Researcher: The target is sex-regulated protein janus-A from Pancrustacea: MNRLQLLSKGLRLIHKMSEEALAGVPLVHISPEGIFKYVMINVFDGGDASKAVIRGFADCTWHADIFEREEEVFKKLGLRAECPGGGRIEHNPEKKYLKVYGYSQGFGKADHAQTKRILATKYPDYTIEISDEGY

The starting binder is a nanobody, numbered sequentially along its chain: EVQLVESGGGVVQPGGSLRLSCAASGFSISTGMAYWYRQAAGIERELIARIHSNGYAYYVDSVKGRFTISRDNSENTMYLQMNSLRAEDTGLYYCAKLLPLNGDIIFLKIWGQGTLVTVSS

Predicted structure:
């Protein structure tokens, strides 16, 4: 596939996704404050297109709990999910601050720079720090 | 010329080893998510291994401990080292890659043509 064919296919797939269940999946759903585990999830429709989303909940003890909860939601929508990694988020809404760090023992370390870029779509006025250290 | 090309398949006896290659053109194999799948006759294509942007690797239980996924940035190539091969490992092996379509948010999975591995006594 040449680059022009790839771009044309990509534009058609982006338009199709805006009309289907995958378009309705929020990019970010995290606890409104605190320190909690998070996972990145790649969500696939029935084909080859996917959307990367961020999920993290203070009431989940393990990264797997977050992924399994969201996977059940996606399954009911006819979507498939993969977890490319996780970590931890510190969310301080009073300071408009997020920190993204650590890793998941089961899923590995997420690309925290990618997580920061996705978080910025919901928190454009926040200071978002990333670290490859910690747990 | 965005493409993936698998090579290294062949006929091998049980217990043997093969190394598969997946050469990438038009993009870097070292970034983002990349995958190995296999397809046996009459079965849907199944994920067997994936490698994450930071080098972390995931394997399905049936190949864990026997197969190793890796990437070589200098050759723009991904590998699958397959050891202790079994008859049930016979199939057409595909590599796949997630390519960004809209920043780091929307991706398209692209596929190679496949390379055949036959494990027979």
């Amino acid at each position: 596939m040449n680059r022009l064919q790839l771009l044309s296919k990509g534009l058609r797939l982006i338009h199709k996704m805006s009309e289907e269940a995958l378009a309705g999946v929020p990019l970010v759903h995290i606890s409104p404050e605190g320190i909690f585990k998070y996972v990145m999830i790649n969500v696939f429709d029935g084909g080859d297109a996917s959307k990367a989303v961020i999920r993290g909940f203070a009431d989940c003890t393990w990264h797997a709990d977050i992924f399994e909860r969201e996977e059940e939601v996606f399954k009911k929508l006819g979507l498939r999910a993969e977890c490319p990694g996780g970590g931890r988020i510190e969310h301080n809404p009073e300071k408009k601050y997020l920190k993204v760090y650590g890793y998941s023992q089961g899923f590995g370390k997420a690309d925290h720079a990618q997580t920061k870029r996705i978080l910025a779509t919901k928190y454009p006025d926040y200071t978002i720090e990333i670290s490859d250290e910690g747990y | 010329e965005v493409q993936l090309v698998e090579s290294g398949g062949g006929v091998v006896q049980p217990g043997g080893s093969l190394r598969l290659s997946c050469a990438a053109s038009g993009f870097s194999i070292s970034t983002g998510m990349a995958y190995w799948y296999r397809q046996a006759a009459g079965i849907e294509r199944e994920l067997i291994a994936r490698i994450h942007s930071n080098g972390y690797a995931y394997y399905v239980d049936s190949v864990k401990g026997r197969f190793t996924i890796s990437r070589d940035n200098s050759e723009n190539t991904m590998y699958l080292q397959m050891n202790s091969l079994r008859a049930e490992d016979t199939g057409l092996y595909y590599c796949a890659k997630l390519l960004p379509l809209n920043g780091d948010i929307i991706f398209l999975k692209i596929w190679g043509q496949g390379t055949l591995v036959t494990v027979s006594s």

The structures, and each verdict on whether a substitution helps or hurts binding, are computed rather than measured.

What happens with L to Y at position 108 and K to N at position 109 of the binder?

Modeller: That variant is far less likely to bind, by the model. In the starting design, our running best, binder L108 in CDR3 rests against target K9, L13 and D48. Binder K109 touches target F44 and D48 and pairs backbones with D48. The variant has no reliable placement, and neither substitution can be blamed alone.

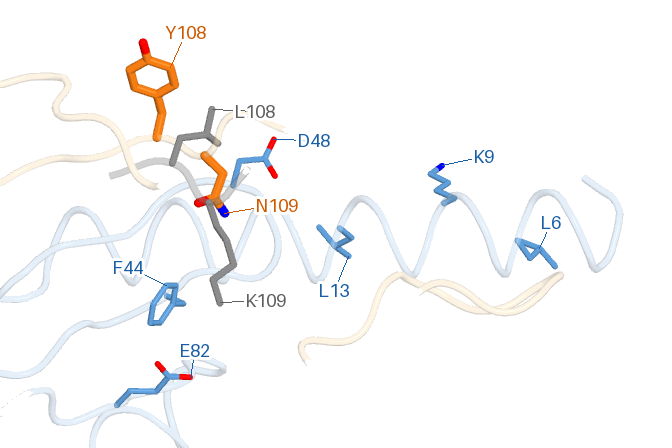
L to Y at position 108 and K to N at position 109, with old side chains gray, new ones orange, and target residues including L13, F44 and D48 blue. Only one of the repeated predictions is pictured each time, with dashes for its possible hydrogen bonds; only those that persist from model to model count as bonds in the text.

Researcher: What about I to V at position 105 with F to V at position 107?

Modeller: The pair is predicted to be very damaging. Binder I105 and F107 hydrogen-bond backbone to backbone with A52 and S50 on a target strand, and I105 also contacts target L27. Valine could make the same backbone bonds, yet no dependable complex emerges.

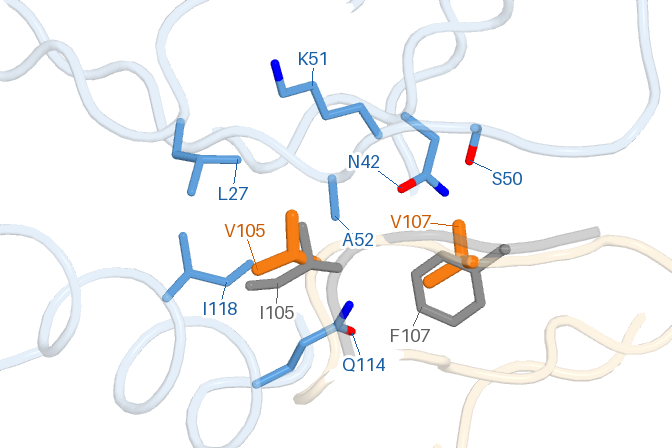
I to V at position 105 and F to V at position 107, near target L27, S50 and A52.

Researcher: And M to N at position 33 with F to Y at position 107?

Modeller: Binding is much less likely, by the model. Binder M33 in CDR1 lies against target P84, and polar asparagine may suit that nonpolar ring poorly. The new contacts are uncertain, however, and the tyrosine could also contribute.

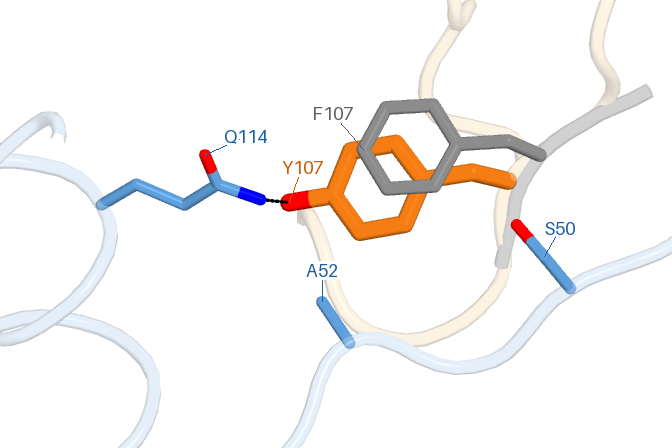
F to Y at position 107, near target S50, A52 and Q114.

Researcher: How about M to H at position 33 and D to Y at position 104?

Modeller: Together they are predicted to be very harmful. They replace both the methionine on target P84 and the aspartate that touches target Q114 and forms a salt bridge with target R117. Where the new rings would sit is unresolved.

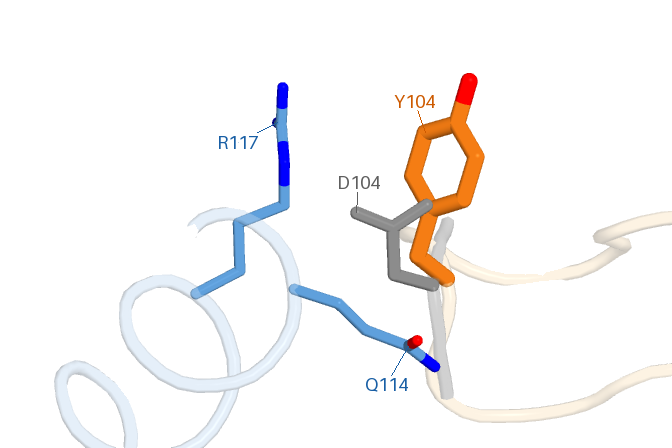
D to Y at position 104, beside target Q114 and R117.

Researcher: What does D to W at position 104 do alongside F to L at position 107?

Modeller: The variant is less likely to bind, by the model. Tryptophan puts a large neutral ring where the binder's aspartate pairs with R117 on a target helix. Without a trustworthy complex, the contacts cannot show which substitution matters.

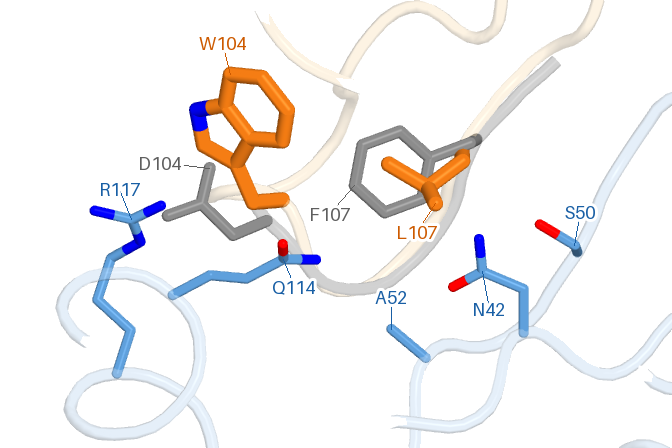
D to W at position 104 and F to L at position 107, with target S50, A52, Q114 and R117.

Researcher: And Y to R at position 35 with D to G at position 104?

Modeller: This combination is predicted to be severely damaging. Binder Y35 in CDR1 lies against target E82 and hydrogen-bonds to it. Arginine might seem a natural partner for glutamate, but it lacks the ring, while glycine removes the charge facing target R117. The variant's position is uncertain, and the two effects cannot be separated.

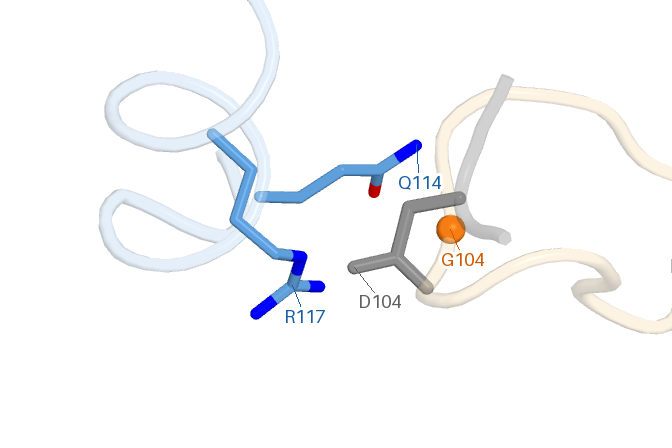
D to G at position 104, beside target Q114 and R117.

Researcher: What about I to V at position 105 with F to L at position 107?

Modeller: They are predicted to be tolerated, about level with the running best, which stays as it is. Both backbone bonds to the target strand persist, and binder V105 still reaches target L27. Binder L101 and I106 gain contacts with target L6 and I14 respectively, while binder N54 loses its hydrogen bond to the backbone of target K109.

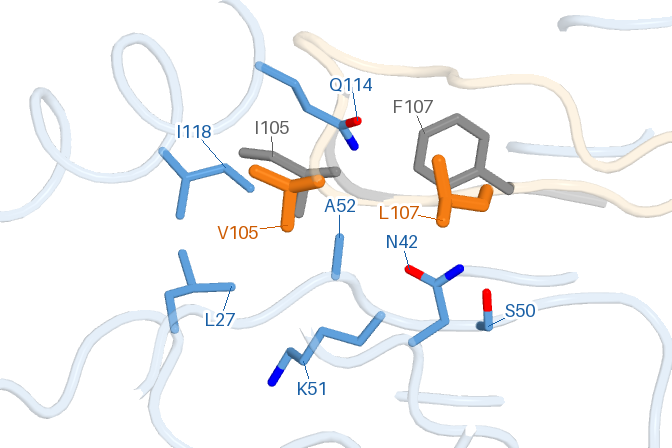
I to V at position 105 and F to L at position 107, near target L27, S50 and A52.

Researcher: And F to V at position 107 alone?

Modeller: It is predicted to be harmful. Binder F107 pairs its backbone with target S50, whereas the valine variant cannot be placed reliably. Valine branches right beside the backbone, which may be awkward here, though that is an inference.

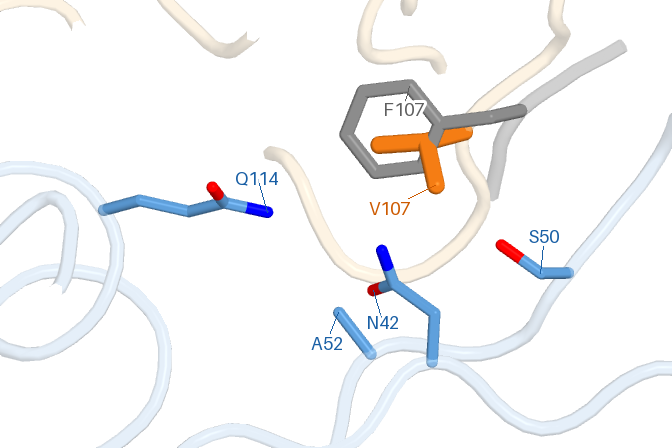
F to V at position 107, near target N42, S50 and A52.

Researcher: How does D to Q at position 104 fare?

Modeller: The model makes it far less likely to bind. Glutamine is longer than aspartate and neutral, so it cannot keep the salt bridge to target R117. Losing the charge while still having a side chain to accommodate may be the cost, but there is no dependable complex to check.

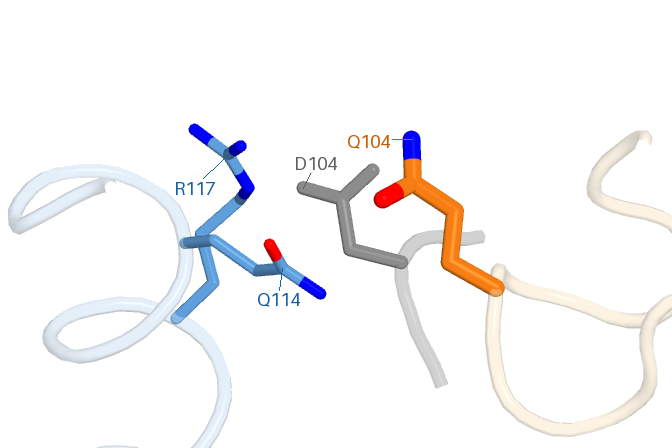
D to Q at position 104, laid onto the earlier design's pose beside target Q114 and R117.

Researcher: What about H to F at position 52?

Modeller: That is predicted to be highly damaging. Binder H52 in CDR2 touches target P84 and hydrogen-bonds to its backbone. The variant's contacts are unresolved, but phenylalanine's side chain cannot make that bond, which suggests this site needs a polar group.

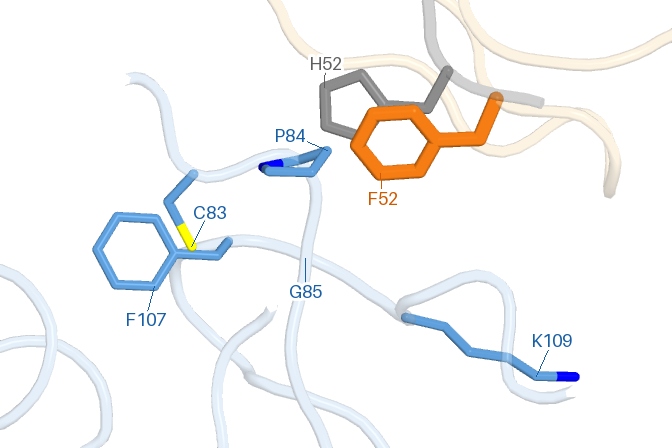
H to F at position 52, near target C83, P84 and G85.

Researcher: And M to F at position 33 with K to G at position 109?

Modeller: Binding becomes much less likely, by the model. A rigid ring replaces the flexible methionine on target P84, and binder K109 loses the side chain lying by target F44 and D48. Either could matter, and no clear binding arrangement emerges.

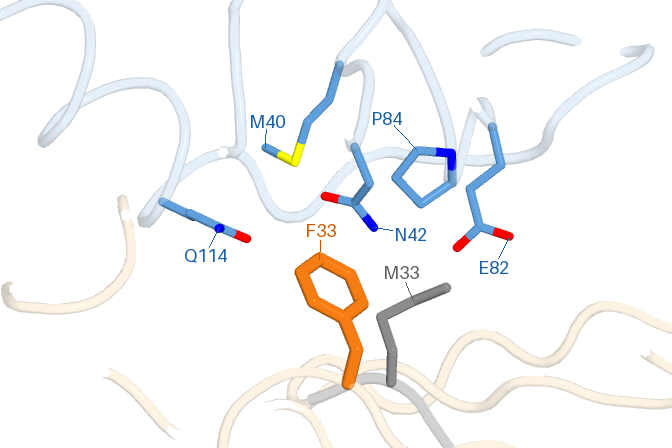
M to F at position 33, near target N42, E82 and P84.

Researcher: What happens with Y to R at position 35 and F to V at position 107?

Modeller: The pair is predicted to be very harmful. The binder gives up its tyrosine on target E82 and has no reliable placement. Since the valine alone costs less, the arginine probably adds harm, despite a charge complementary to E82.

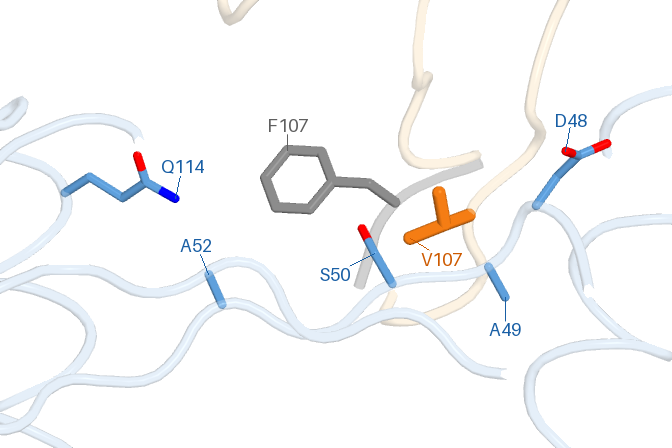
F to V at position 107, laid onto the earlier design's pose near target D48, S50 and A52.

Researcher: And S to T at position 53 with F to L at position 107?

Modeller: This variant is predicted to be advantageous and becomes the running best, carrying both substitutions forward. Binder L107 keeps the backbone bond to target S50 and adds contact with target A52. Binder I106 and L108 pick up target I14 and L6 respectively. In CDR2, binder S53 only grazes target D111, and T53 has no consistent partner here. Neither substitution can take sole credit.

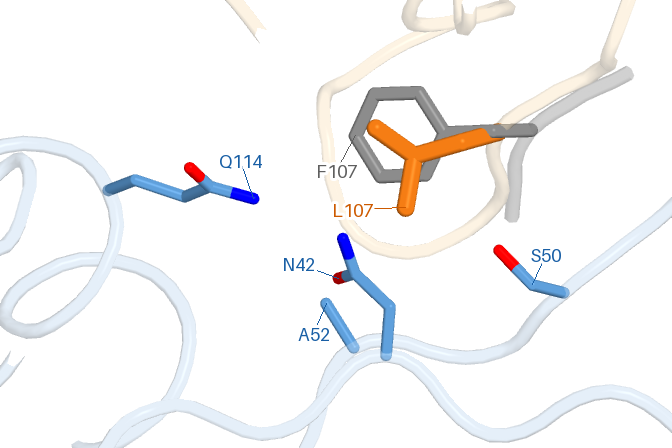
F to L at position 107, near target N42, S50 and A52.

Researcher: From there, what does L to S at position 107 do?

Modeller: It makes binding more likely, by the model, and the serine joins the running best. The contact with target A52 goes, but the backbone bond to target S50 stays. Elsewhere, binder R50 gains a salt bridge with target E82, and framework W111 settles against target D48. I infer that backbone pairing matters more at this position than nonpolar bulk.

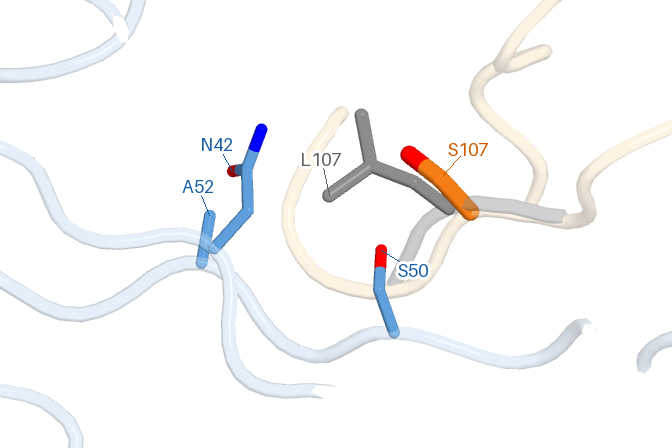
L to S at position 107, near target N42, S50 and A52.

Researcher: How does H to F at position 52 fare in this background?

Modeller: It is again predicted to be very damaging. Binder F52 still touches target P84 but loses the hydrogen bond to its backbone. Binder N54 and Y56 also lose their bonds to the backbones of target K109 and G106, and binder R50 loses its salt bridge. A polar side chain at position 52 seems to help hold CDR2 against these target loops.

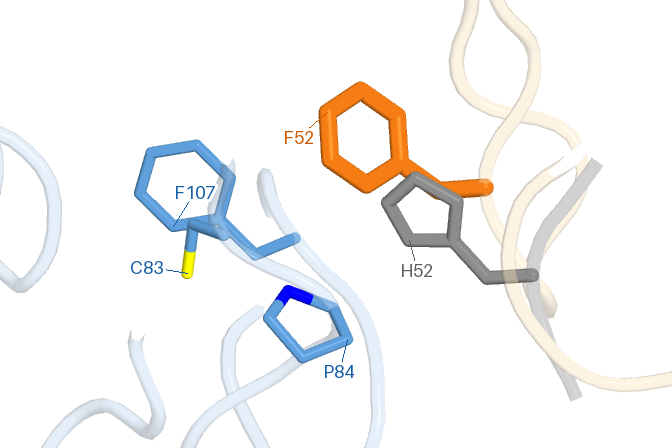
H to F at position 52, near target C83, P84 and F107.

Researcher: What about H to N at position 52 with D to G at position 104?

Modeller: Together they are predicted to be helpful, and both enter the running best. Binder N52 gives up histidine's packing but hydrogen-bonds to the backbones of both target P84 and target K109. Binder G104 keeps its backbone bond to target Q114, losing the packing there and the salt bridge to target R117.

Binder N54, Y56 and L99 gain contacts with target K109, G108 and L6 respectively, while binder R50 lets go of target E82. A closer CDR2 fit may explain the gain, though neither substitution is isolated. The salt bridge at position 104 appears dispensable in this combination.

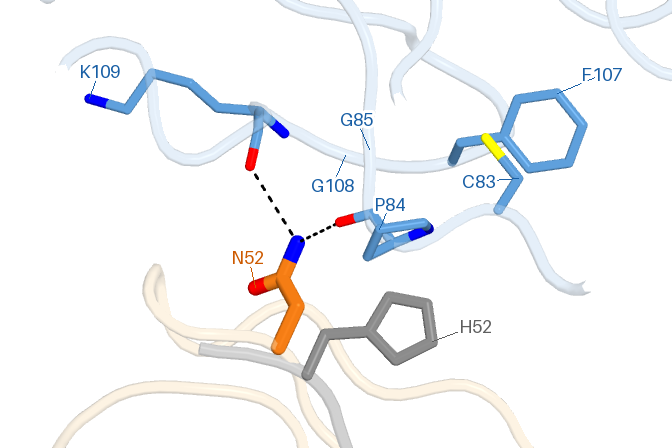
H to N at position 52, near target P84, G108 and K109.

Researcher: And L to Q at position 108?

Modeller: It is predicted to be harmless, with no clear gain, so the running best keeps leucine. Binder Q108 retains contact with target D48 but not K9 or L13. Binder V2, G26 and L99 also lose their contacts with target M1, R3 and L6. The contacts do not explain why these losses cost so little.

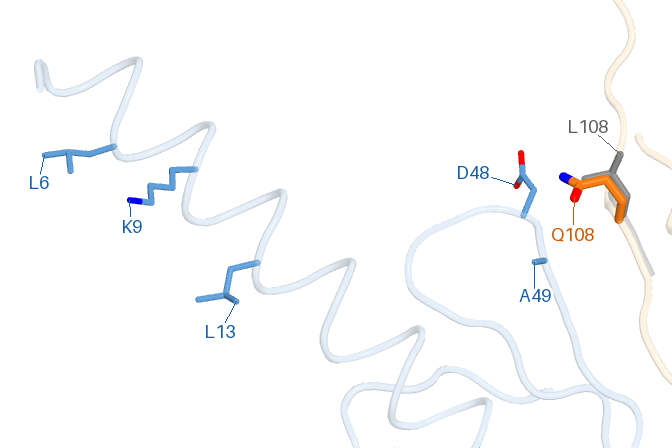
L to Q at position 108, near target K9, L13 and D48.

Researcher: What does S to T at position 107 do?

Modeller: That variant is less likely to bind, by the model, so serine stays. Binder T107 keeps the backbone pairing with target S50 and even adds a hydrogen bond to it, but binder I106 and L108 lose target I14 and L13. Threonine branches beside the backbone as valine does, and that shape may disturb its neighbours' packing.

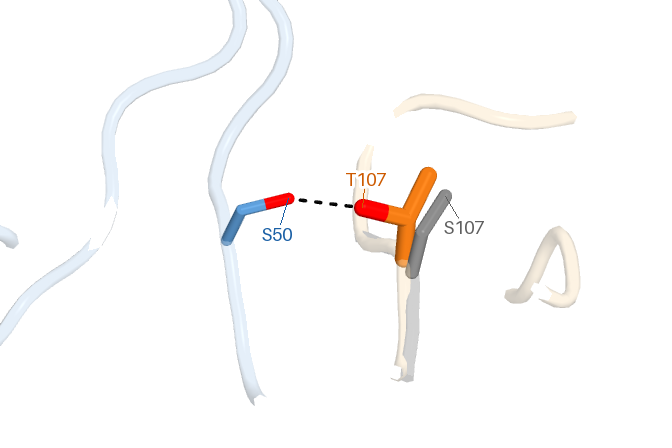
S to T at position 107, beside target S50.

Researcher: Which design is best overall?

Modeller: The one combining H to N at position 52, S to T at position 53, D to G at position 104 and F to S at position 107. By the model, it is far more likely to bind than the start, and its interface is predicted with confidence.

Its sequence is: EVQLVESGGGVVQPGGSLRLSCAASGFSISTGMAYWYRQAAGIERELIARINTNGYAYYVDSVKGRFTISRDNSENTMYLQMNSLRAEDTGLYYCAKLLPLNGGIISLKIWGQGTLVTVSS

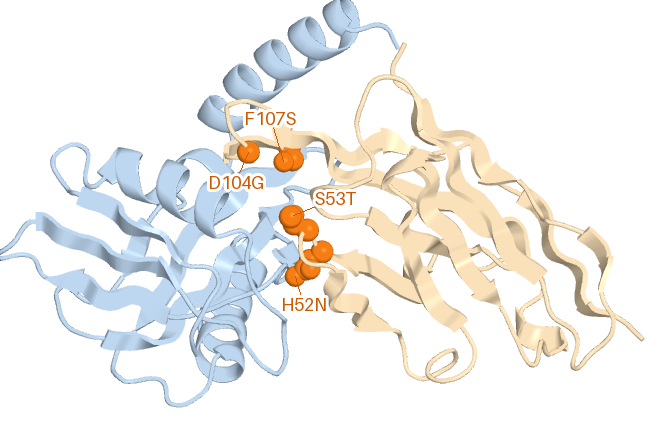
The whole final complex, with the target pale blue, the binder pale orange and side chains that differ from the start as orange spheres.

Researcher: What does this target want from a binder?

Modeller: The predictions favor a CDR3 that pairs its backbone with the target's, joining binder positions 105, 107 and 109 to target A52, S50 and D48. Nonpolar side chains surround that pairing: binder I105 on target L27, binder I106 on target I14, M17 and K51, and binder L98 on target F44. Small, unbranched serine fares best at position 107. Position 108 accepts leucine or glutamine, and position 105 accepts valine alongside binder L107.

In CDR2, they favor side chains that hydrogen-bond to the target's loop backbones, as binder N52, N54 and Y56 do. In CDR1, the best design keeps M33 on target P84 and Y35 on target E82. Glycine suits binder position 104 when paired with N52.

They argue against phenylalanine at binder position 52, valine or threonine at 107, and glutamine at 104. Aromatic rings at 104 and replacements of binder M33, Y35 or K109 also call for caution, although that evidence comes only from paired substitutions.